Engineer: How does a nanobody grip helices that mix small hydrophobic patches with acidic side chains? The site is on an ArsC/Spx/MgsR family protein from Streptococcus.

Target: MSKEDTQVIDALYSEKNDLTIYHNQSCSKSLAVLELLREAGYEPRVINYLTETPSPAELASLGLNAKDLLRRTDQLYTDLELSDDLSDQEIFTLLAEHPSLIERPIVVYKGQALICRPPERVWELVQKK

Starting nanobody: EVQLVESGGGVVQPGGSLRLSCAASGSSFIPLAMAWYRQAPGKQRELVALIIFLGGTKSADSVKGRFTISRVNAKDTVYLQMNSLRPEDTALYYCYMLVWQDDGFRSYWGQGTLVTVSS

In silico complex, binder last:
């Protein structure tokens, strides 16, 4: 990682809000993480990714492993009969077209992102007050 | 696989203007940011201006108000408009691009374009 890479990546991360959750109201783990944050005194920015779907560039900018973002257990994934060797670009495009396949919840804090499954993983990223 | 081609460098008098351009080509990448760096003889390479494609722009204090980075809509091409040029702006100017490719962040550099400001 070059000095210039670090400088530009840091700038990329500084464009994000301090605390954000990509949330699904119908997911018990997503609700649990949102409740944990609010009980601890945080007010996260809530993104309903099913209606405010992130672009491939937005998903890539999270810096997460693309294969971890893809919900392989969803019936839609099975119905699409996709190859097991999708590139990251193909995965991000798929998730932007079919946001129900995005693994959730995703919490972003100070530019770093984490899939909080189980919900308590949120404390790996955010300080419990 | 990704290539950056700079153009627009040259010799100009103090107070003059130049516009640098950088065009990216290639496939299978997601562009995230582009920047211009410069290196004068005997000095370390320094950031001049940066554009984050999903965000805003930033520039070094030494060029603020004189240099503007911009992007051609929906293309992987950026410009650096350099106004009110000074002898201390003389340097080799490099295009830089940050992308997501394969399994992570990747960066690419152009070969550089020389800007000379002399009376």
């Amino acid at each position: 990682m070059s000095k210039e890479d670090t400088q530009v990546i840091d700038a990329l991360y500084s464009e994000k809000n301090d605390l954000t959750i990509y949330h699904n109201q119908s997911c018990s783990k997503s609700l649990a993480v949102l409740e944990l944050l609010r009980e601890a005194g945080y007010e996260p920015r809530v993104i309903n990714y099913l209606t405010e779907t992130p672009s491939p560039a937005e998903l890539a900018s999270l810096g997460l492993n693309a294969k971890d973002l893809l919900r392989r257990t969803d019936q839609l994934y099975t119905d699409l009969e996709l190859s097991d060797d999708l590139s990251d670009q193909e995965i991000f495009t798929l998730l932007a077209e079919h946001p129900s396949l995005i693994e959730r919840p995703i919490v972003v804090y100070k530019g770093q992102a984490l899939i909080c499954r189980p919900p308590e993983r949120v404390w790996e990223l955010v300080q419990k007050k | 696989e990704v290539q950056l081609v700079e153009s627009g460098g040259g010799v100009v008098q103090p107070g003059g203007s130049l516009r640098l351009s950088c065009a990216a080509s290639g496939s299978s990448f997601i562009p995230l940011a582009m920047a211009w760096y410069r290196q004068a003889p005997g000095k370390q390479r320094e950031l001049v201006a940066l554009i984050i494609f999903l965000g805003g722009t930033k520039s070094a204090d030494s060029v603020k108000g004189r240099f503007t980075i911009s992007r051609v809509n929906a293309k992987d091409t950026v410009y650096l408009q350099m106004n009110s040029l000074r002898p201390e702006d003389t340097a080799l100017y490099y295009c830089y691009m940050l992308v997501w490719q394969d399994d992570g962040f990747r960066s690419y550099w152009g070969q550089g374009t020389l800007v000379t400001v002399s009376s």

Analyst: It has to cover the nonpolar surface while finding partners for the polar groups. Every structure and binding effect here is computed, not measured. Numbering runs sequentially along each chain rather than by an antibody scheme. Changes are always in the binder, and each mutant is compared with the reference, the best design so far.

Engineer: What do Gly56Arg and Lys58Glu do in CDR2?

Analyst: Predicted binding is essentially unchanged. Glycine only grazes target Glu15, whereas arginine forms a salt bridge with it and hydrogen-bonds to target Ala11 and Ser14. Glu58, however, loses lysine's bond to Ser14. The effects may cancel, and the reference stays.

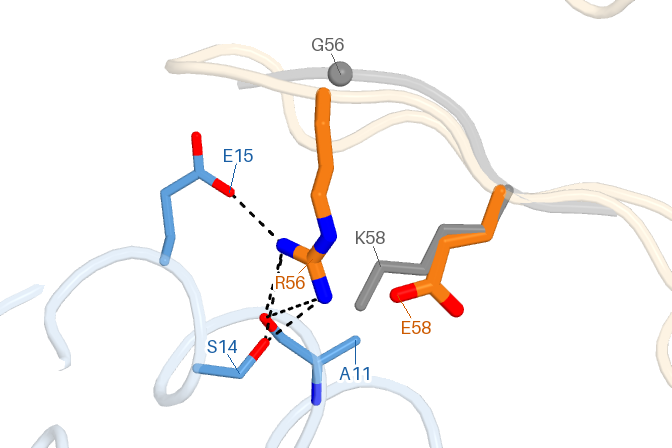
Gly56Arg and Lys58Glu beside target Ala11, Ser14 and Glu15, with old side chains gray, new ones orange and target residues blue. Dashes in these pictures mark polar contacts in a single prediction; some don't hold up in repeat predictions, and the text doesn't count them.

Engineer: And Phe29Leu in CDR1?

Analyst: It ranks about the same and is not kept. Either side chain merely brushes target Gln89, suggesting a peripheral position.

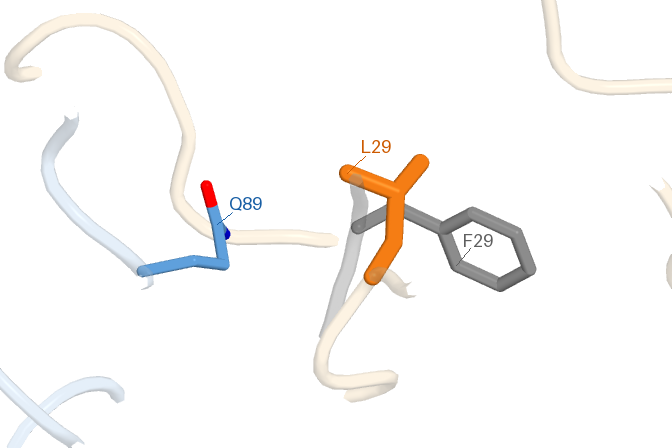
Phe29Leu near target Gln89.

Engineer: What about Leu32Trp in CDR1 with Tyr96Trp in CDR3?

Analyst: This mutant ranks far worse, with no reliable placement on the target. In the reference, Leu32 lies lightly against target Leu12, Ala57 and Ala60, while Tyr96 hydrogen-bonds to target Asp5 and rests on Val8. Either tryptophan could be too bulky.

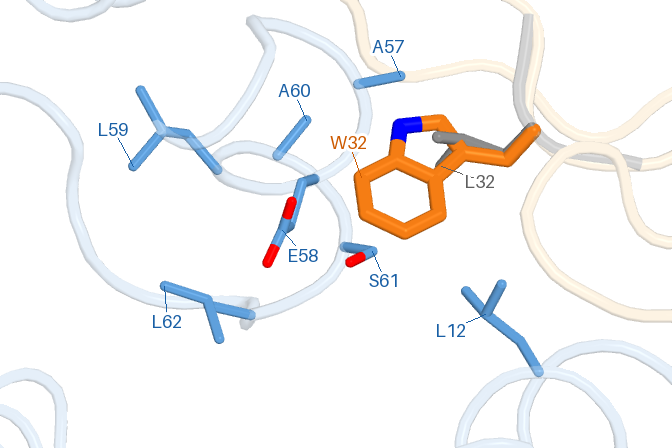
Leu32Trp, laid onto the earlier pose, near target Leu12, Ala57 and Ala60.

Engineer: And Tyr96Trp alone?

Analyst: Predicted binding is sharply reduced, and the pose is again uncertain. This change suffices to do the damage, probably because tryptophan is larger and lacks the hydroxyl for target Asp5. Leu32Trp's own effect remains unknown.

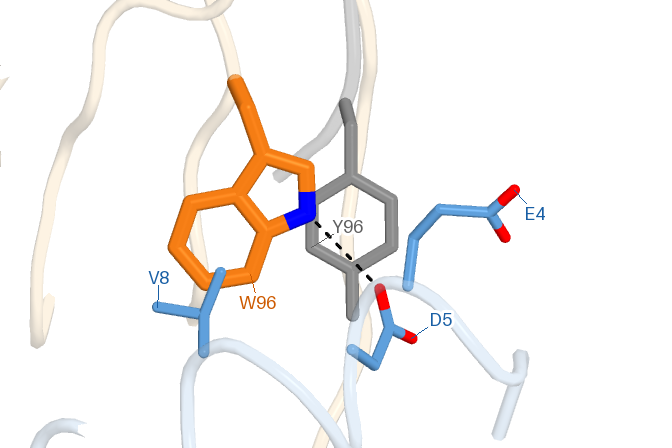
Tyr96Trp near target Glu4, Asp5 and Val8.

Engineer: How do Trp100Tyr, Asp102Phe and Ser107Pro fare in CDR3?

Analyst: They rank far better and become the reference. Tyr100 keeps tryptophan's packing on target Ala60, Asp88 and Phe92, but hydrogen-bonds to the backbone of target Leu64 and Ala66 instead of to Asp88. Phe102 removes a negative charge near Asp88 and bonds to it through its backbone. Pro107 trades serine's hydrogen bond to target Asp5 for packing. The credit cannot be divided from this mutant.

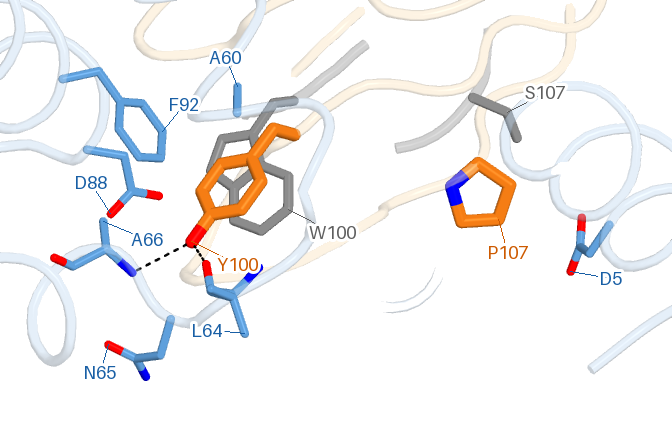
Trp100Tyr and Ser107Pro with target Asp5, Ala60, Leu64, Ala66, Asp88 and Phe92.

Engineer: What happens with Gly56Arg and Phe102Gly?

Analyst: Predicted binding is improved, so both carry forward. Arg56 adds packing and a salt bridge at target Glu15, where glycine offered just a backbone bond. Gly102 pairs its backbone with those of target Asp88 and Gln89, perhaps helped by glycine's flexibility. Either change could account for the gain.

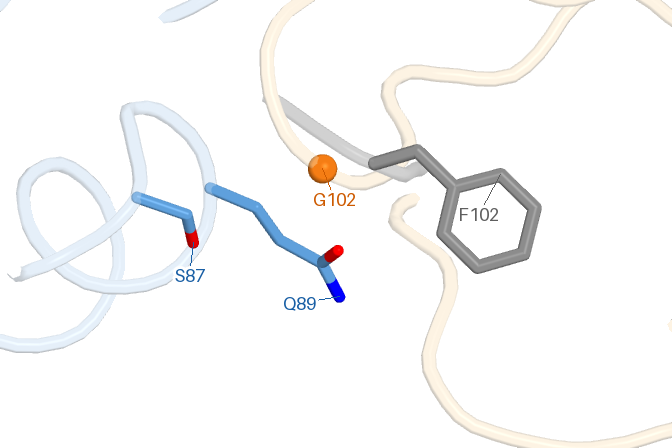
Phe102Gly near target Ser87 and Gln89, with the old binder laid onto the new pose.

Engineer: What does going back with Tyr100Trp do?

Analyst: It ranks far worse. In this reference, Tyr100 hydrogen-bonds to target Asp88 and packs on Ala60, Gln89 and Phe92. Tryptophan keeps most of that but loses Gln89, and binder Gly102 loses a bond to the same residue. The larger ring may nudge the loop, although the contact differences are modest for such a drop.

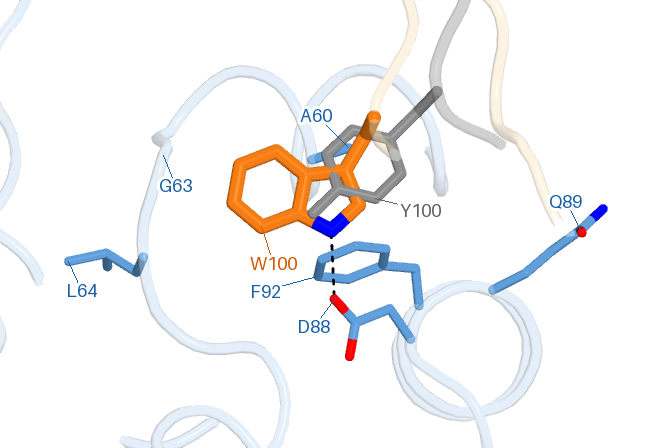
Tyr100Trp among target Ala60, Asp88, Gln89 and Phe92.

Engineer: And Ile30Phe in CDR1 with Asp103Asn in CDR3?

Analyst: Predicted binding is greatly reduced. Phe30 still touches target Pro56, Ala57 and Gln89, but loses isoleucine's contact with Phe92, so a flat ring may fit poorly. Asn103 preserves aspartate's contacts with target Ser87 and Asp88 while removing a like-charge pairing. That sounds helpful, but neither effect is isolated.

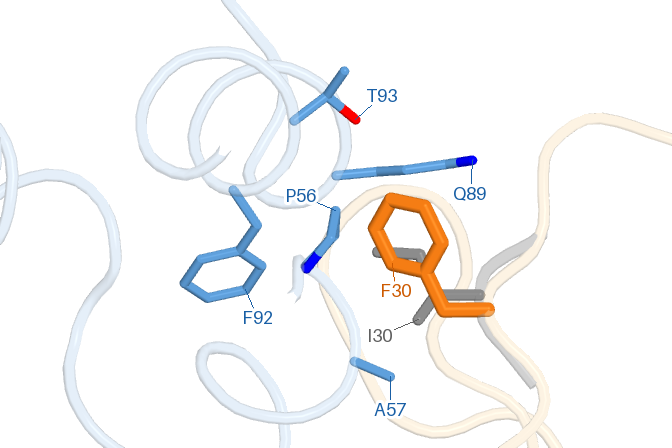
Ile30Phe beside target Pro56, Ala57, Gln89 and Phe92.

Engineer: How about Ile52Ala in CDR2, with Tyr100Trp and Gly102Asp?

Analyst: The mutant ranks far worse and has no dependable pose. Alanine would cover less of target Ala11, Leu12 and Glu15 than isoleucine does, and aspartate returns a negative charge near target Asp88. Tyr100Trp is already costly alone, so the others' shares are unclear.

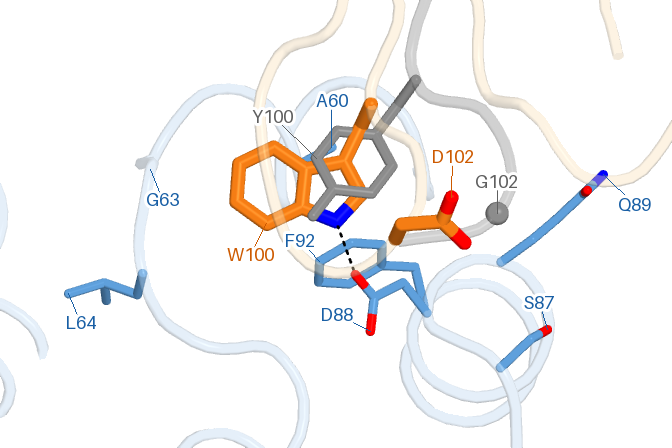
Tyr100Trp and Gly102Asp near target Ala60, Asp88, Gln89 and Phe92.

Engineer: What comes of Ile52Lys with Pro107Ser?

Analyst: Together they rank far worse. Lys52 gains a salt bridge to target Glu15 and a bond to Ala11's backbone, and Ser107 regains its bond to target Asp5. But isoleucine's packing on Ala11 and Glu15 goes, and binder Phe105 leaves target Leu12 and Tyr13. The new polar contacts apparently cannot compensate.

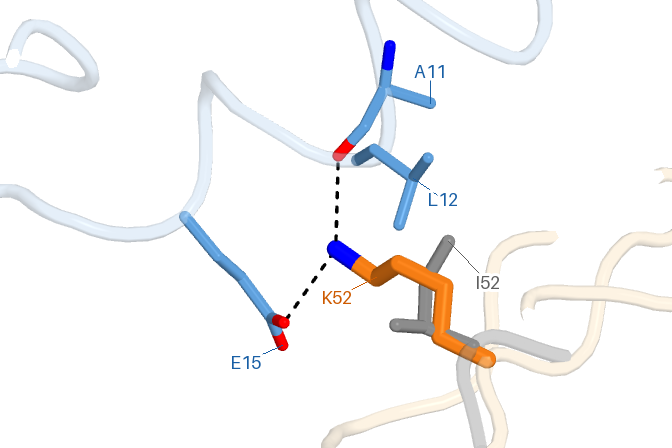
Ile52Lys against target Ala11, Leu12 and Glu15.

Engineer: And Phe29Tyr and Ala33Leu in CDR1, plus Asp103Tyr?

Analyst: Predicted binding is much reduced. Tyr29 remains marginal. Leu33 presses on target Val8, which alanine only skimmed, while binder Leu50 loses Val8 and Ile52 loses target Ala11, hinting at crowding. Tyr103 still lies against target Ser87 and Asp88 but lacks aspartate's bond to the Asp88 backbone. The cause could lie in either region.

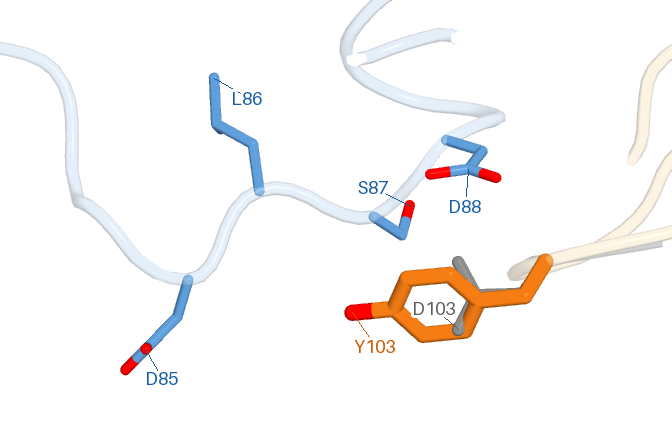
Asp103Tyr beside target Ser87 and Asp88.

Engineer: What does Pro107Ser do by itself?

Analyst: It ranks better and becomes the reference. Serine's hydroxyl can donate a hydrogen bond to target Asp5, which proline can only lean on. This plausibly outweighs a few contacts lost elsewhere. It also points to Ile52Lys as the liability in the earlier pair.

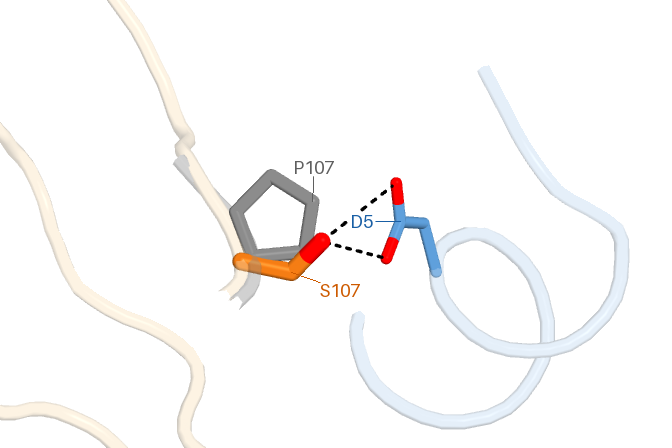
Pro107Ser next to target Asp5.

Engineer: What about Ile52Glu with Asp103Asn?

Analyst: Predicted binding is heavily reduced. Glu52 keeps only target Leu12 from isoleucine's patch and brings a negative charge near target Glu15. Asn103 again retains aspartate's contacts. Glu52 is the more obvious suspect, but Asp103Asn appears in another poor mutant and cannot be cleared.

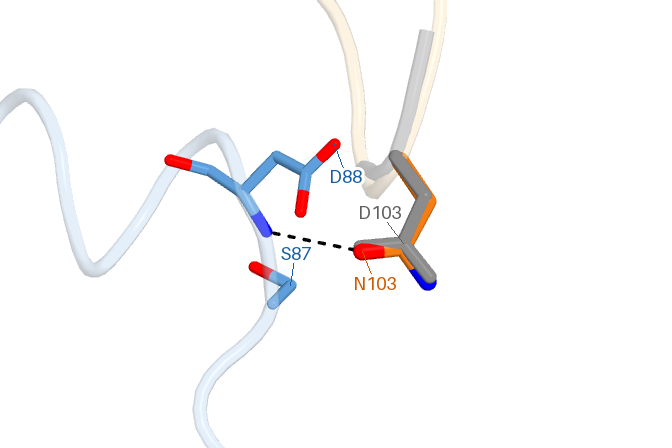
Asp103Asn beside target Ser87 and Asp88.

Engineer: And Leu32His?

Analyst: It ranks far worse, with no trustworthy pose. Leucine sits against target Ala57, near Leu12 and Ala60. A polar, rigid ring probably suits that nonpolar space badly.

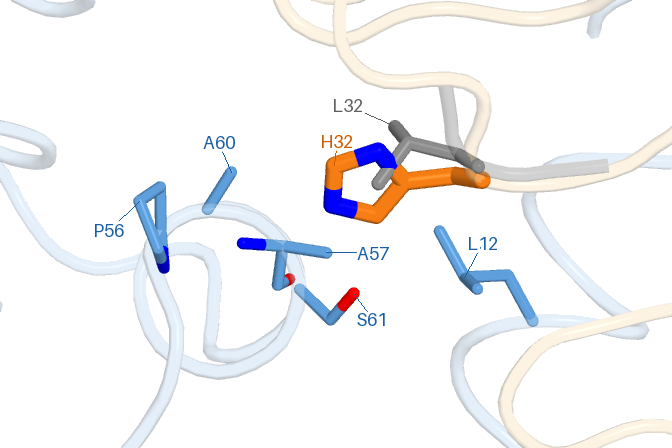
Leu32His, laid onto the earlier pose, near target Leu12, Ala57 and Ala60.

Engineer: How do Ile52Asn, Gly55Ser and Gly102Ser compare?

Analyst: They rank worse. Asn52 hardly reaches target Leu12 and Glu15, Ser55 loses glycine's faint touch on Glu15, and binder Leu54 leaves target Ala57 and Glu58. Ser102 preserves glycine's backbone bonds, so a loosened CDR2 is the likelier explanation.

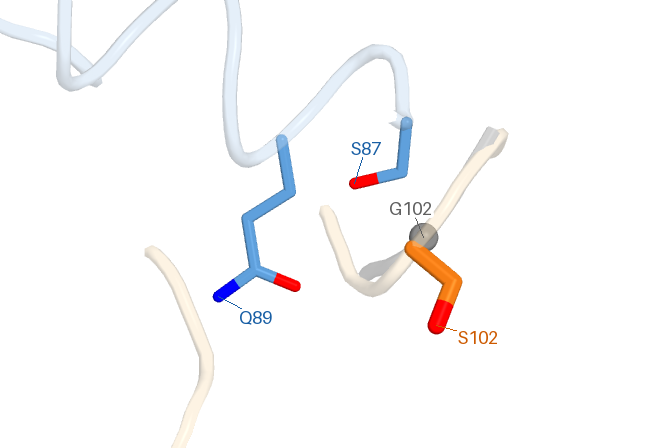
Gly102Ser near target Ser87 and Gln89.

Engineer: And Tyr96Trp, Gly102Ser and Phe105Gln?

Analyst: Predicted binding is greatly reduced, and the pose shifts. Trp96 abandons target Asp5 and Val8 for Met1 and Ile9. Gln105 gives up phenylalanine's packing on target Ile9, Leu12 and Tyr13, while Ser102 keeps its backbone bonds. Binder framework residues Tyr37 and Arg45 lose their hold on target Glu4. Given the earlier Tyr96Trp result, Phe105Gln's share is uncertain.

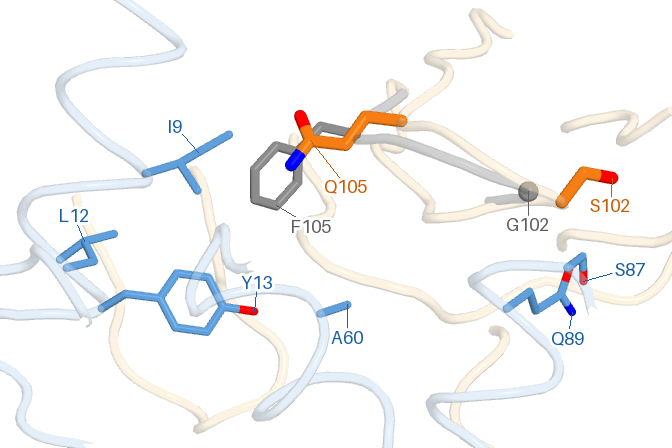
Gly102Ser and Phe105Gln with target Ile9, Leu12, Tyr13, Ser87 and Gln89.

Engineer: Which design is best overall?

Analyst: The reference reached with Pro107Ser. It ranks far better than the start and has a confidently predicted interface. Its net changes are Gly56Arg, Trp100Tyr and Asp102Gly.

Sequence: EVQLVESGGGVVQPGGSLRLSCAASGSSFIPLAMAWYRQAPGKQRELVALIIFLGRTKSADSVKGRFTISRVNAKDTVYLQMNSLRPEDTALYYCYMLVYQGDGFRSYWGQGTLVTVSS

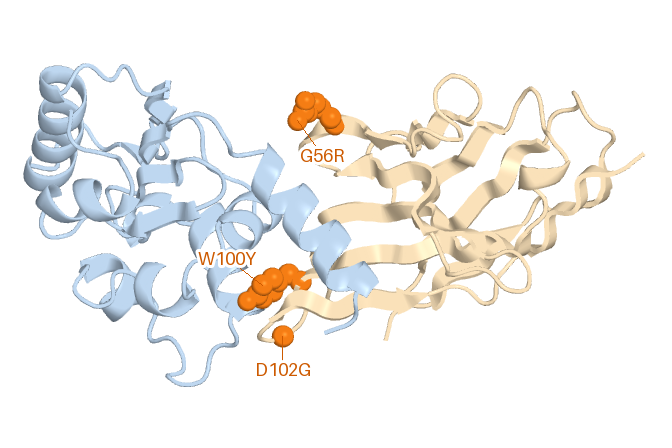
The final complex, with the target pale blue, the binder pale orange and side chains that differ from the start as orange spheres.

Engineer: So what does this target want from a binder?

Analyst: The predictions favor nonpolar packing bordered by well-placed hydrogen bonds. Single changes give the firmest evidence: binder Tyr96 and Ser107 offer hydroxyls to target Asp5, Tyr100 fits against target Ala60, Asp88 and Phe92, and Leu32 suits the space by target Ala57.

Combined changes suggest keeping binder Ile52 and Phe105 over the helix around target Leu12, and Ile30 against target Phe92. They also support Arg56 facing target Glu15, Gly102 pairing with the target backbone, and retaining Asp103 despite its charge. Binder Tyr37 and Arg45 contact target Glu4, though neither is varied.

The predictions disfavor tryptophan at binder positions 96 and 100, histidine at 32 and proline at 107. Charged or polar replacements for Ile52 also look unwise, even when they add a salt bridge.